# Minibinder variants against Nosematidae nucleoside diphosphate kinase

The target is nucleoside diphosphate kinase from Nosematidae.

Target sequence: MSERTFVMIKPEGAQRNIVGQIISRFERKGLVLKNIKSMIPDVGLVEKHYTHLKDKPFFNDLVSHLSSGLVICMIWEGYKAVEVCRKIIGLTDPLQAPIGSIRGDFAVNVDFNVIHGSDSVENAEKEISLWYGE

Starting binder sequence: SKYMRAARRAARLFRRVLEMIEPEDKEYINFLANEIMEDLGAETERGGRRAMAKLRKVEKFLEDNGMYAEAAEAREIIEMLQ

Computed backbone of the complex, before any changes:
Amino acid sequence: MSERTFVMIKPEGAQRNIVGQIISRFERKGLVLKNIKSMIPDVGLVEKHYTHLKDKPFFNDLVSHLSSGLVICMIWEGYKAVEVCRKIIGLTDPLQAPIGSIRGDFAVNVDFNVIHGSDSVENAEKEISLWYGE
Amino acid sequence: SKYMRAARRAARLFRRVLEMIEPEDKEYINFLANEIMEDLGAETERGGRRAMAKLRKVEKFLEDNGMYAEAAEAREIIEMLQ
Repeated sequence: MSERTFVMIKPEGAQRNIVGQIISRFERKGLVLKNIKSMIPDVGLVEKHYTHLKDKPFFNDLVSHLSSGLVICMIWEGYKAVEVCRKIIGLTDPLQAPIGSIRGDFAVNVDFNVIHGSDSVENAEKEISLWYGE
Repeated sequence: SKYMRAARRAARLFRRVLEMIEPEDKEYINFLANEIMEDLGAETERGGRRAMAKLRKVEKFLEDNGMYAEAAEAREIIEMLQ
């Protein structure tokens, strides 16, 4: 009923014209935007976000990347918000973009998943608590 | 150009790799893929060198995960850029 989810546009995505498109798509599915903010996250925050990856050899690379620039955080609320947001994010997944077009081939504008959406209701609440201090 | 040919091969490699690896590892590959595609899209020698450095990280990740055919493809793409 009052299911919430966390959505974050990563630094490489924040420089694109996708924020308005994403907001529009979520609202058209009946979700309510509860909060939006931009920030440059500090290293400690990002380390907590990626805690489940702390033992991976690439952990420090990820932390460095996500703390390197502006992110856009959002809280969305509504019926099956977690599932709905992830489906919409998957539709904007660069892997689905037509690469075979002349302009697609040259520009190589396909973005590989520059938007994060919580993968479960449980993780959504943990991520909201982390990024919003709840 | 060699940058665009490398970019097309790299994109195909990334699609295959993302279908094969654990969900928790996808964040890293997505990060590298975005950086490599941007670097190659610049179509400059500097962009090529930056892409090669990141492709070596992809190659090492693939080797560490026993994906030797995919690692060999990453190496071939690096060789195209040299």

Every structure and effect on binding described here is a computed, presumably reasonable guess, and none has been measured.

## Step 1: Arg8Lys + Glu24Gly

In the starting binder, our first baseline, Arg8 on helix 1 rests against target Asp105. Binder Glu24, on helix 2, lies against target Leu53 and forms a salt bridge with Lys56. What happens when they become lysine and glycine?

The pair is predicted to be harmful, so the baseline stays. Lys8 meets target Phe106 instead, while Gly24 only grazes target Leu53 and Phe58. The lost salt bridge is a plausible cause, though either mutation could contribute.

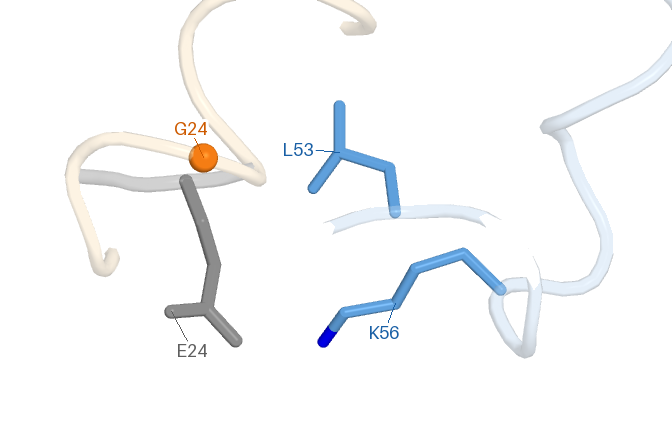
Glu24Gly beside target Leu53 and Lys56, with the old side chain in gray, the new one in orange and target residues in blue. These views use one predicted model apiece and draw its polar contacts as dashes; the text goes by what most predictions agree on, which may be fewer bonds.

## Step 2: Glu43Trp + Lys57Arg

Binder Glu43 sits in a loop with no lasting target contact, while Lys57 on helix 3 pairs with target Asp61. How do tryptophan and arginine fare there?

Together they are predicted to be very harmful and are dropped. The binder can no longer be placed reliably on the target. Arginine keeps the positive charge, so the original contacts offer no clear explanation.

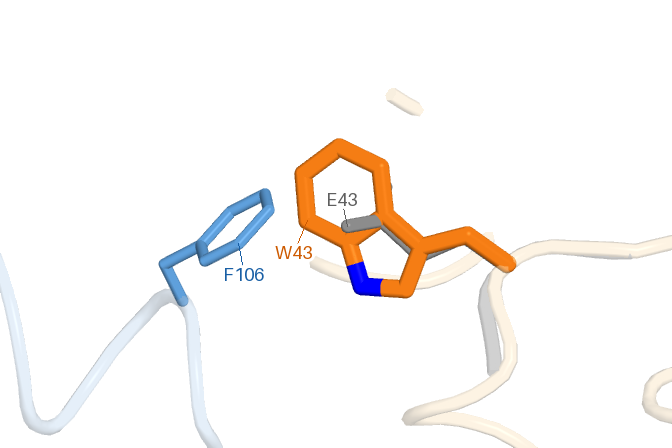
Glu43Trp near target Phe106, with the variant laid onto the baseline pose.

## Step 3: Leu18Val + Tyr28Glu + Glu35Phe + Lys57Glu

Binder Tyr28, on helix 2, nestles against target Phe58, Asp61 and Leu62 and hydrogen-bonds to Asp61, the partner of binder Lys57. Binder Leu18 and Glu35 just brush target Phe112 and His65, respectively. What follows from replacing all four?

This set is predicted to be strongly harmful and is not kept. No dependable binding arrangement emerges. Two new carboxylates near target Asp61 may be repelled, and the tyrosine's aromatic surface is gone too.

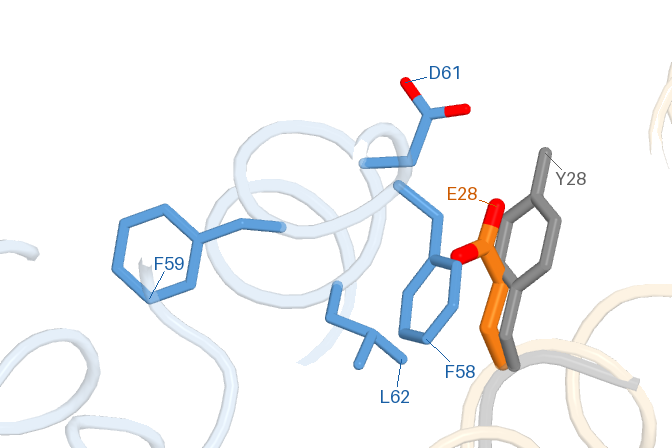
Tyr28Glu overlaid on the baseline pose, with target Phe58, Phe59, Asp61 and Leu62.

## Step 4: Glu43Trp + Phe61Val

Binder Phe61, on helix 3, leans on target Phe58, whereas binder Glu43 has no regular partner. What if a smaller residue at 61 accompanies the loop tryptophan?

The combination is predicted to be very harmful, leaving the baseline unchanged. The binder's placement becomes uncertain. Valine may cover target Phe58 poorly, but Glu43Trp is shared with step 2 and could also be responsible.

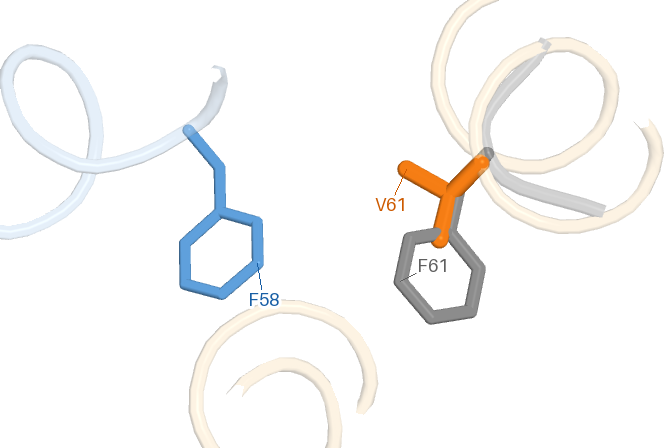
Phe61Val beside target Phe58, superimposed on the baseline pose.

## Step 5: Tyr28Leu + Glu43Leu

Binder Tyr28 touches target Phe58, Asp61 and Leu62, while binder Glu43 makes no consistent contact. How does leucine do at both positions?

The two leucines are predicted to be harmful and are set aside. The modelled complex is too uncertain to show new contacts. Leucine is hydrophobic, but it may be an incomplete substitute for tyrosine's broad ring and hydroxyl.

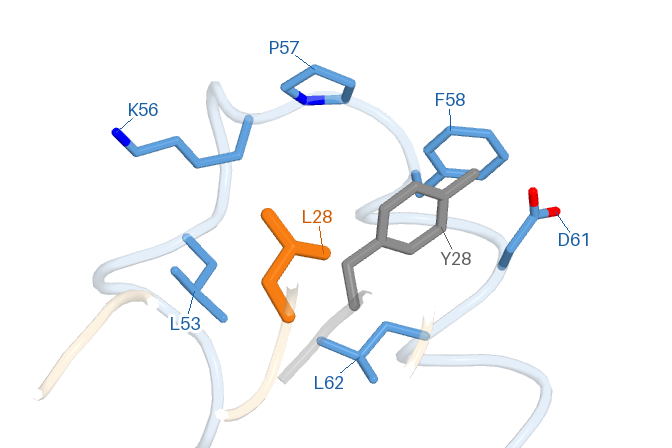
Tyr28Leu among target residues including Phe58, Asp61 and Leu62.

## Step 6: Asn34Lys

On binder helix 2, Asn34 lies against target Phe112 and hydrogen-bonds to its backbone. Can lysine take its place?

This mutation alone is predicted to be highly harmful, so Asn34 stays. The variant finds no trustworthy position on the target. A short amide that both donates and accepts hydrogen bonds probably fits here better than a long, charged chain.

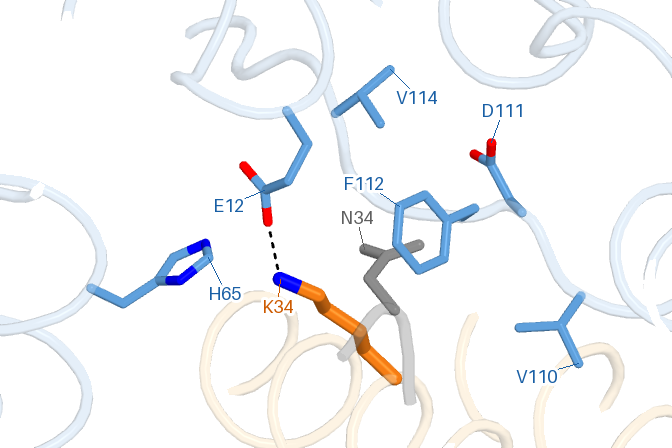
Asn34Lys with nearby target residues including Glu12, Asp111 and Phe112.

## Step 7: Glu27Gln

Binder Glu27, on helix 2, forms a salt bridge with target Lys10, hydrogen-bonds to Tyr50 and rests against Tyr50 and Leu62. What does a neutral side chain of similar shape do?

Glutamine is predicted to be very harmful and is discarded. The binding geometry is no longer well defined. Since size hardly changes, the negative charge facing target Lys10 is probably what matters.

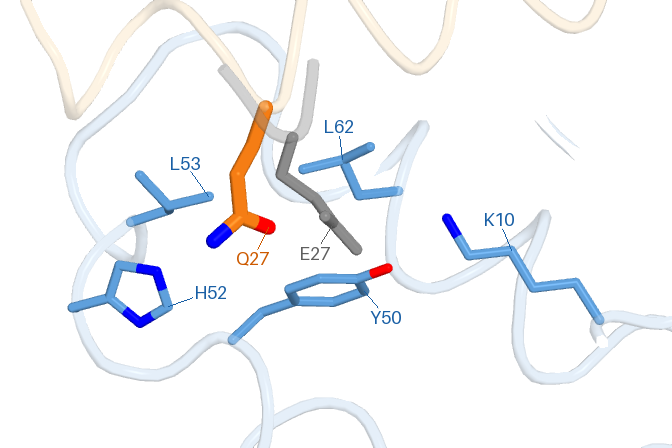
Glu27Gln near target Lys10, Tyr50, His52, Leu53 and Leu62.

## Step 8: Arg8Pro + Ala11Gly + Tyr28Glu + Glu43Gly

In the binder, Arg8 meets target Asp105, Ala11 skims target Phe112, Tyr28 covers target Phe58, Asp61 and Leu62, and Glu43 has no fixed partner. How do these four mutations play out?

They are predicted to be severely harmful, and the baseline holds. No reliable complex results. Proline and glycine may destabilize helix 1, while Glu28 would bring a negative charge close to target Asp61.

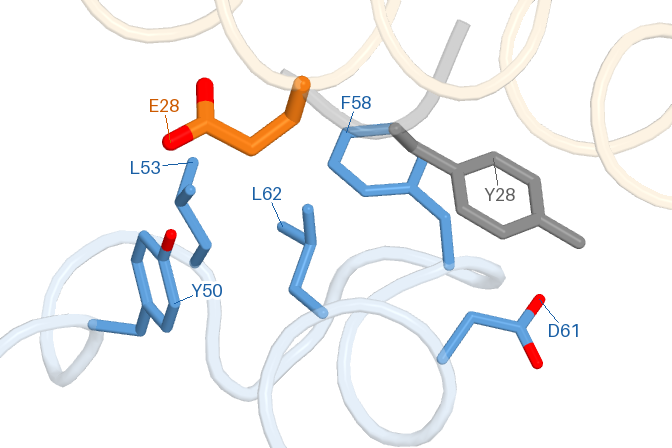
Tyr28Glu with target Tyr50, Leu53, Phe58, Asp61 and Leu62.

## Step 9: Glu27Tyr

Besides pairing with target Lys10, binder Glu27 touches target Tyr50 and Leu62. Would an aromatic ring suit these neighbors?

Tyrosine is predicted to be very harmful, so it is not adopted. Its contacts cannot be assigned with confidence. As with glutamine, the missing charge is a likely cause, perhaps compounded by bulk.

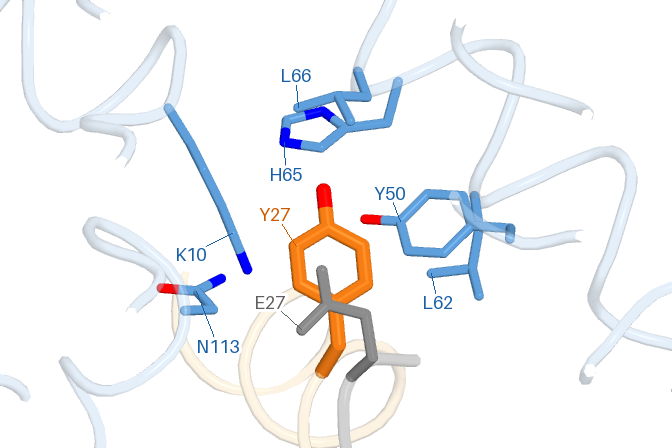
Glu27Tyr among target residues including Lys10, Tyr50 and Leu62.

## Step 10: Ala33Ile + Met37Phe

Ala33 and Met37, a turn apart on binder helix 2, both contact target Phe112. What comes of enlarging them?

The change is predicted to be harmful, and neither mutation is kept. Where the binder sits is now unclear. The larger side chains may crowd the space that target Phe112 occupies.

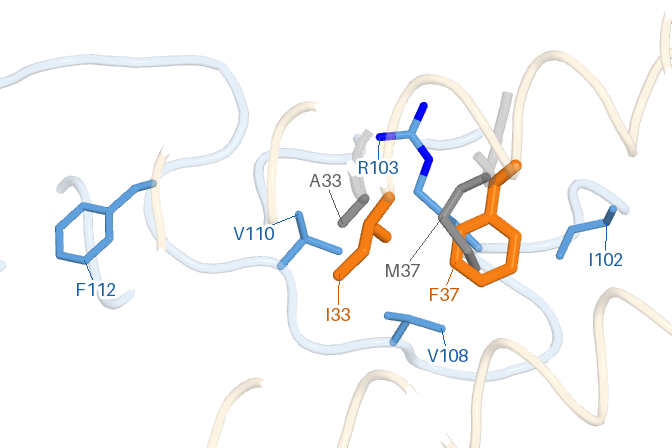
Ala33Ile + Met37Phe with target residues including Val108, Val110 and Phe112.

## Step 11: Glu27Phe + Tyr28Leu

Binder Glu27 makes polar contacts with target Lys10 and Tyr50, and binder Tyr28 touches target Phe58, Asp61 and Leu62. What if both become purely hydrophobic?

This is predicted to be strongly harmful, and the baseline remains. The variant has no convincing docked arrangement. Neither new side chain can form the earlier salt bridge or hydrogen bonds, which probably contributes.

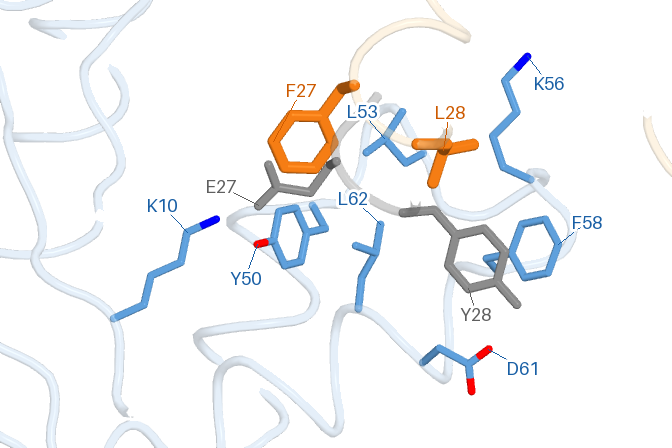
Glu27Phe + Tyr28Leu facing target residues including Lys10, Tyr50, Phe58 and Asp61.

## Step 12: Tyr28Glu + Phe31Trp

Binder Phe31 lies against target Leu62 and His65, one turn from where binder Tyr28 meets target Phe58, Asp61 and Leu62. How does this patch receive glutamate and tryptophan?

The pair is predicted to be very harmful and is left behind. The binder's position is unresolved. Charge at 28 may suit the patch poorly, and tryptophan may be too large at 31, but the effects cannot be separated.

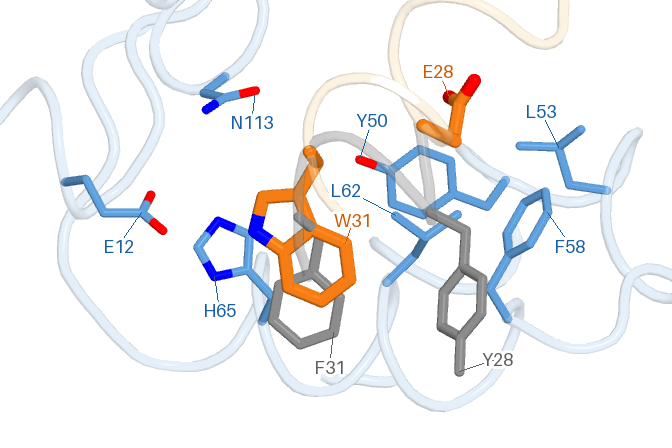
Tyr28Glu + Phe31Trp near target residues including Phe58, Leu62 and His65.

## Step 13: Phe14Leu + Phe31Met

Phe14 on binder helix 1 touches target Phe112, and binder Phe31 touches target Leu62 and His65. What happens when both rings give way to slimmer hydrophobic chains?

The exchange is predicted to be very helpful and becomes the baseline. Leu14 still meets target Phe112, while Met31 reaches target Asp61 as well as Leu62 and His65. Binder Arg15 gains contact with target Phe112, and binder Asn30 and Asn34 hydrogen-bond to the backbone of target Asn113. Asn34 gives up its bond to the target Phe112 backbone, and binder Phe61 leaves target Phe58. Smaller, more adaptable side chains may let the helices settle more snugly, although neither mutation can be credited alone.

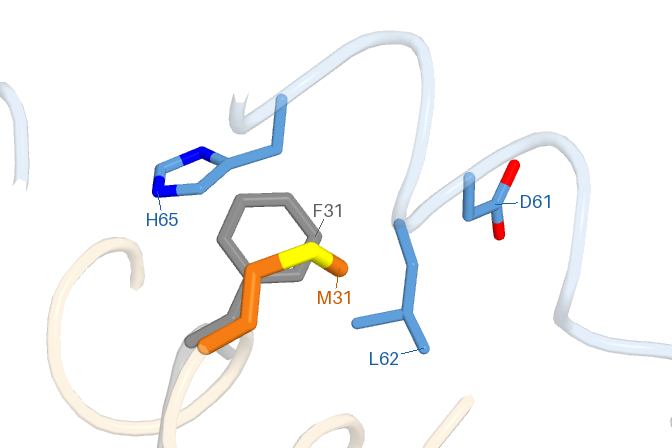
Phe31Met against target Asp61, Leu62 and His65.

## Step 14: Asp25Tyr

Binder Asp25, on helix 2, forms a salt bridge with target Lys56 and touches Phe58. What difference does tyrosine make?

It is predicted to be harmless but offers no clear gain, so Asp25 stays. Tyr25 keeps the contact with target Phe58 and loses the salt bridge. That bridge may be dispensable, or the ring may compensate for it.

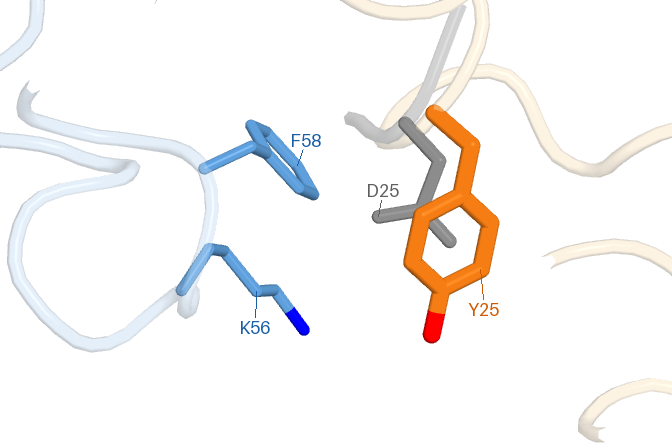
Asp25Tyr beside target Lys56 and Phe58.

## Step 15: Glu27Asp

Binder Glu27 still engages target Lys10, Tyr50 and Leu62. What if it is shortened by one carbon and keeps its charge?

Aspartate is predicted to be helpful and joins the baseline. Asp27 retains the salt bridge to target Lys10, the hydrogen bond to Tyr50 and contact with Leu62. The binder shifts: its Asn34 hydrogen-bonds to target Arg16 instead of the Asn113 backbone, and its Glu35 eases away from target His65. The shorter acid may preserve the charge pairing while letting helix 2 sit more favorably.

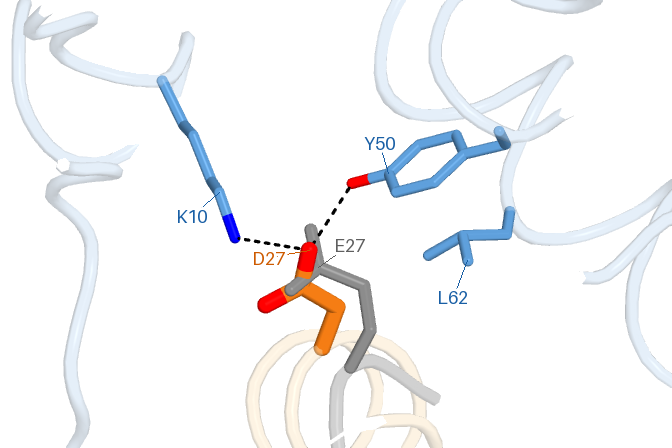
Glu27Asp with target Lys10, Tyr50 and Leu62.

## Step 16: Arg15Leu + Pro23Glu + Ala33Gly + Glu35Gln

Binder Arg15 pairs with target Asp111 and, like binder Ala33, contacts target Phe112. Binder Pro23 has no stable partner, and binder Glu35 only grazes target His65. What is the effect of changing all four?

The set is predicted to be helpful and is carried forward. Leu15 loses the salt bridge but stays against target Phe112, while Glu23 gains a bridge to target Arg86. Gly33 and Gln35 merely brush target Phe112 and His65, respectively. The binder shifts again, moving its Ala11 from target Phe112 to Val110. The new charge pair and a roomier hydrophobic seat for Phe112 may both contribute, but no mutation is tested alone.

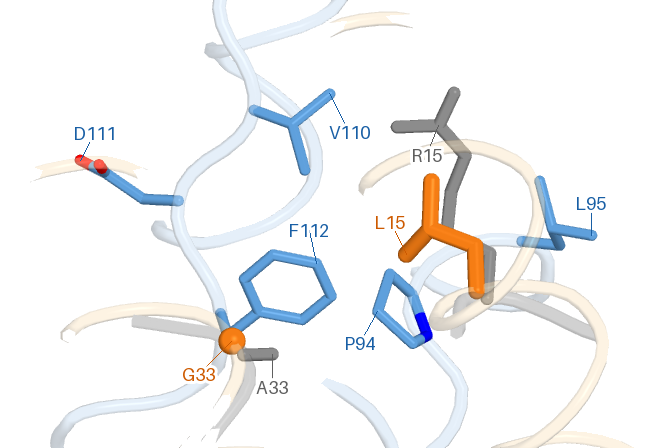
Arg15Leu + Ala33Gly near target residues including Val110, Asp111 and Phe112.

## Step 17: Glu38Gln

Binder Glu38, on helix 2, has no persistent contact with the target. Does removing its charge matter?

The mutation is predicted to be harmless, with about the same standing as the baseline, which is retained. Gln38 also lacks a partner, which likely explains the indifference, although binder Ala7 picks up a contact with target Val108.

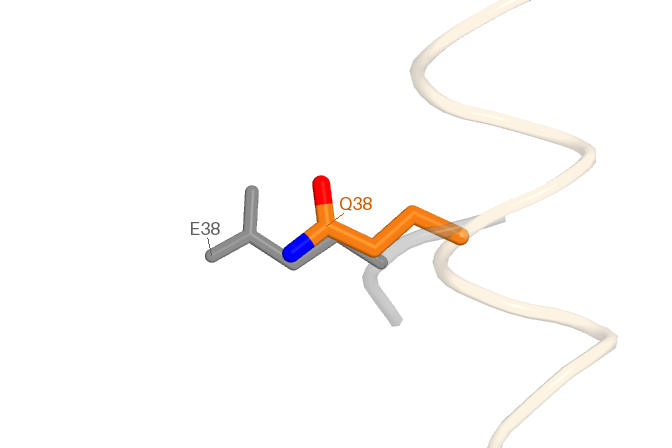
Glu38Gln, with no target residue close enough to be drawn.

## Step 18: Tyr28Ile

In the current baseline, binder Tyr28 rests on target Phe58 and Leu62. Can isoleucine fill that role?

Isoleucine is predicted to be very harmful, so tyrosine stays. Ile28 touches the same target residues, but binder Glu24, Asp25 and Asn34 lose their packing against target Lys56, Phe58 and Glu12, respectively. Binder Arg8 and Lys57 newly meet target Val108 and Phe58. A short, branched chain may support helix 2 less well than a flat ring, disturbing contacts along its length.

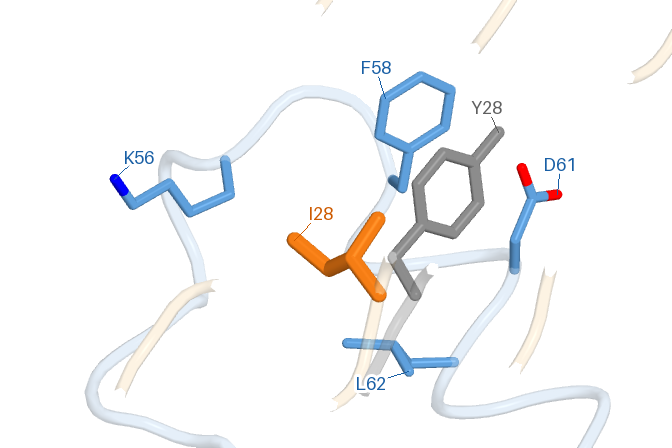
Tyr28Ile with target Lys56, Phe58, Asp61 and Leu62.

## Step 19: Glu19Val + Glu24Asn + Tyr28Met + Phe61Ile

Binder Glu19 has no regular partner, while binder Glu24 touches target Leu53 and pairs with Lys56. Binder Tyr28 and Phe61 both meet target Phe58, with Tyr28 also on target Leu62. How does this group of replacements fare?

It is predicted to be highly harmful, and the baseline stands. Val19 finds no partner, Asn24 keeps only target Leu53, and Met28 and Ile61 retain their predecessors' neighbors. Binder Lys57 and Lys60 gain contact with target Phe58 as binder Asp25 loses it, and binder Asn34 leaves target Glu12. Losing the rings and the salt bridge plausibly outweighs the gains.

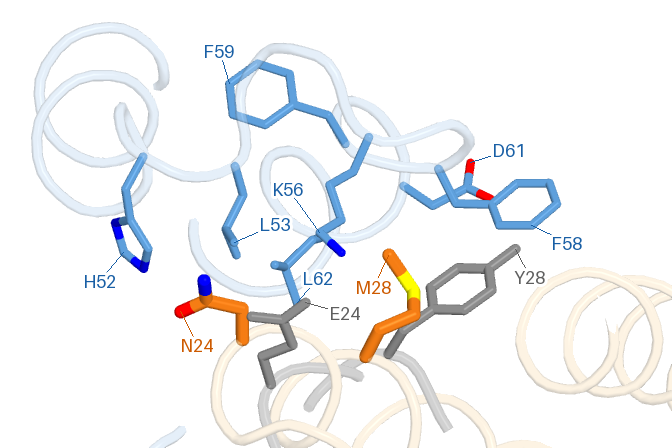
Glu24Asn + Tyr28Met among target residues including Leu53, Lys56, Phe58 and Leu62.

## What the predictions favor

The best design is the baseline from step 16, predicted to be far better than the start. It carries Phe14Leu + Arg15Leu + Pro23Glu + Glu27Asp + Phe31Met + Ala33Gly + Glu35Gln, and its interface is modelled with confidence.

Final binder sequence: SKYMRAARRAARLLLRVLEMIEEEDKDYINMLGNQIMEDLGAETERGGRRAMAKLRKVEKFLEDNGMYAEAAEAREIIEMLQ

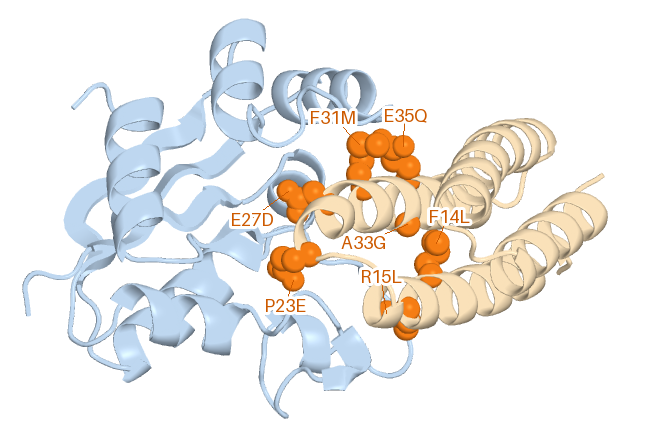
The whole final complex, with the target in pale blue, the binder in pale orange and side chains that differ from the start as orange spheres.

Binder helix 2 carries most of the interface. The predictions most clearly favor an acid at 27, preferably aspartate, facing target Lys10 and Tyr50; tyrosine at 28 against target Phe58 and Leu62; and asparagine at 34, bonding to target Arg16 and the Phe112 backbone.

Combined mutations give less direct support for flexible methionine at binder position 31 and for moderately sized hydrophobic residues around target Phe112, supplied by binder Leu14, Leu15, Leu18 and Met37, with a small residue at 33. Binder acids at 23 and 24 complement target Arg86 and Lys56, while binder Lys57 and Phe61 meet target Asp61 and Phe58. Binder positions 25 and 38 each tolerate the replacement tried.

The predictions argue against removing the binder's charge at 27, giving up the ring at 28, putting lysine at 34 or enlarging 33 and 37 together.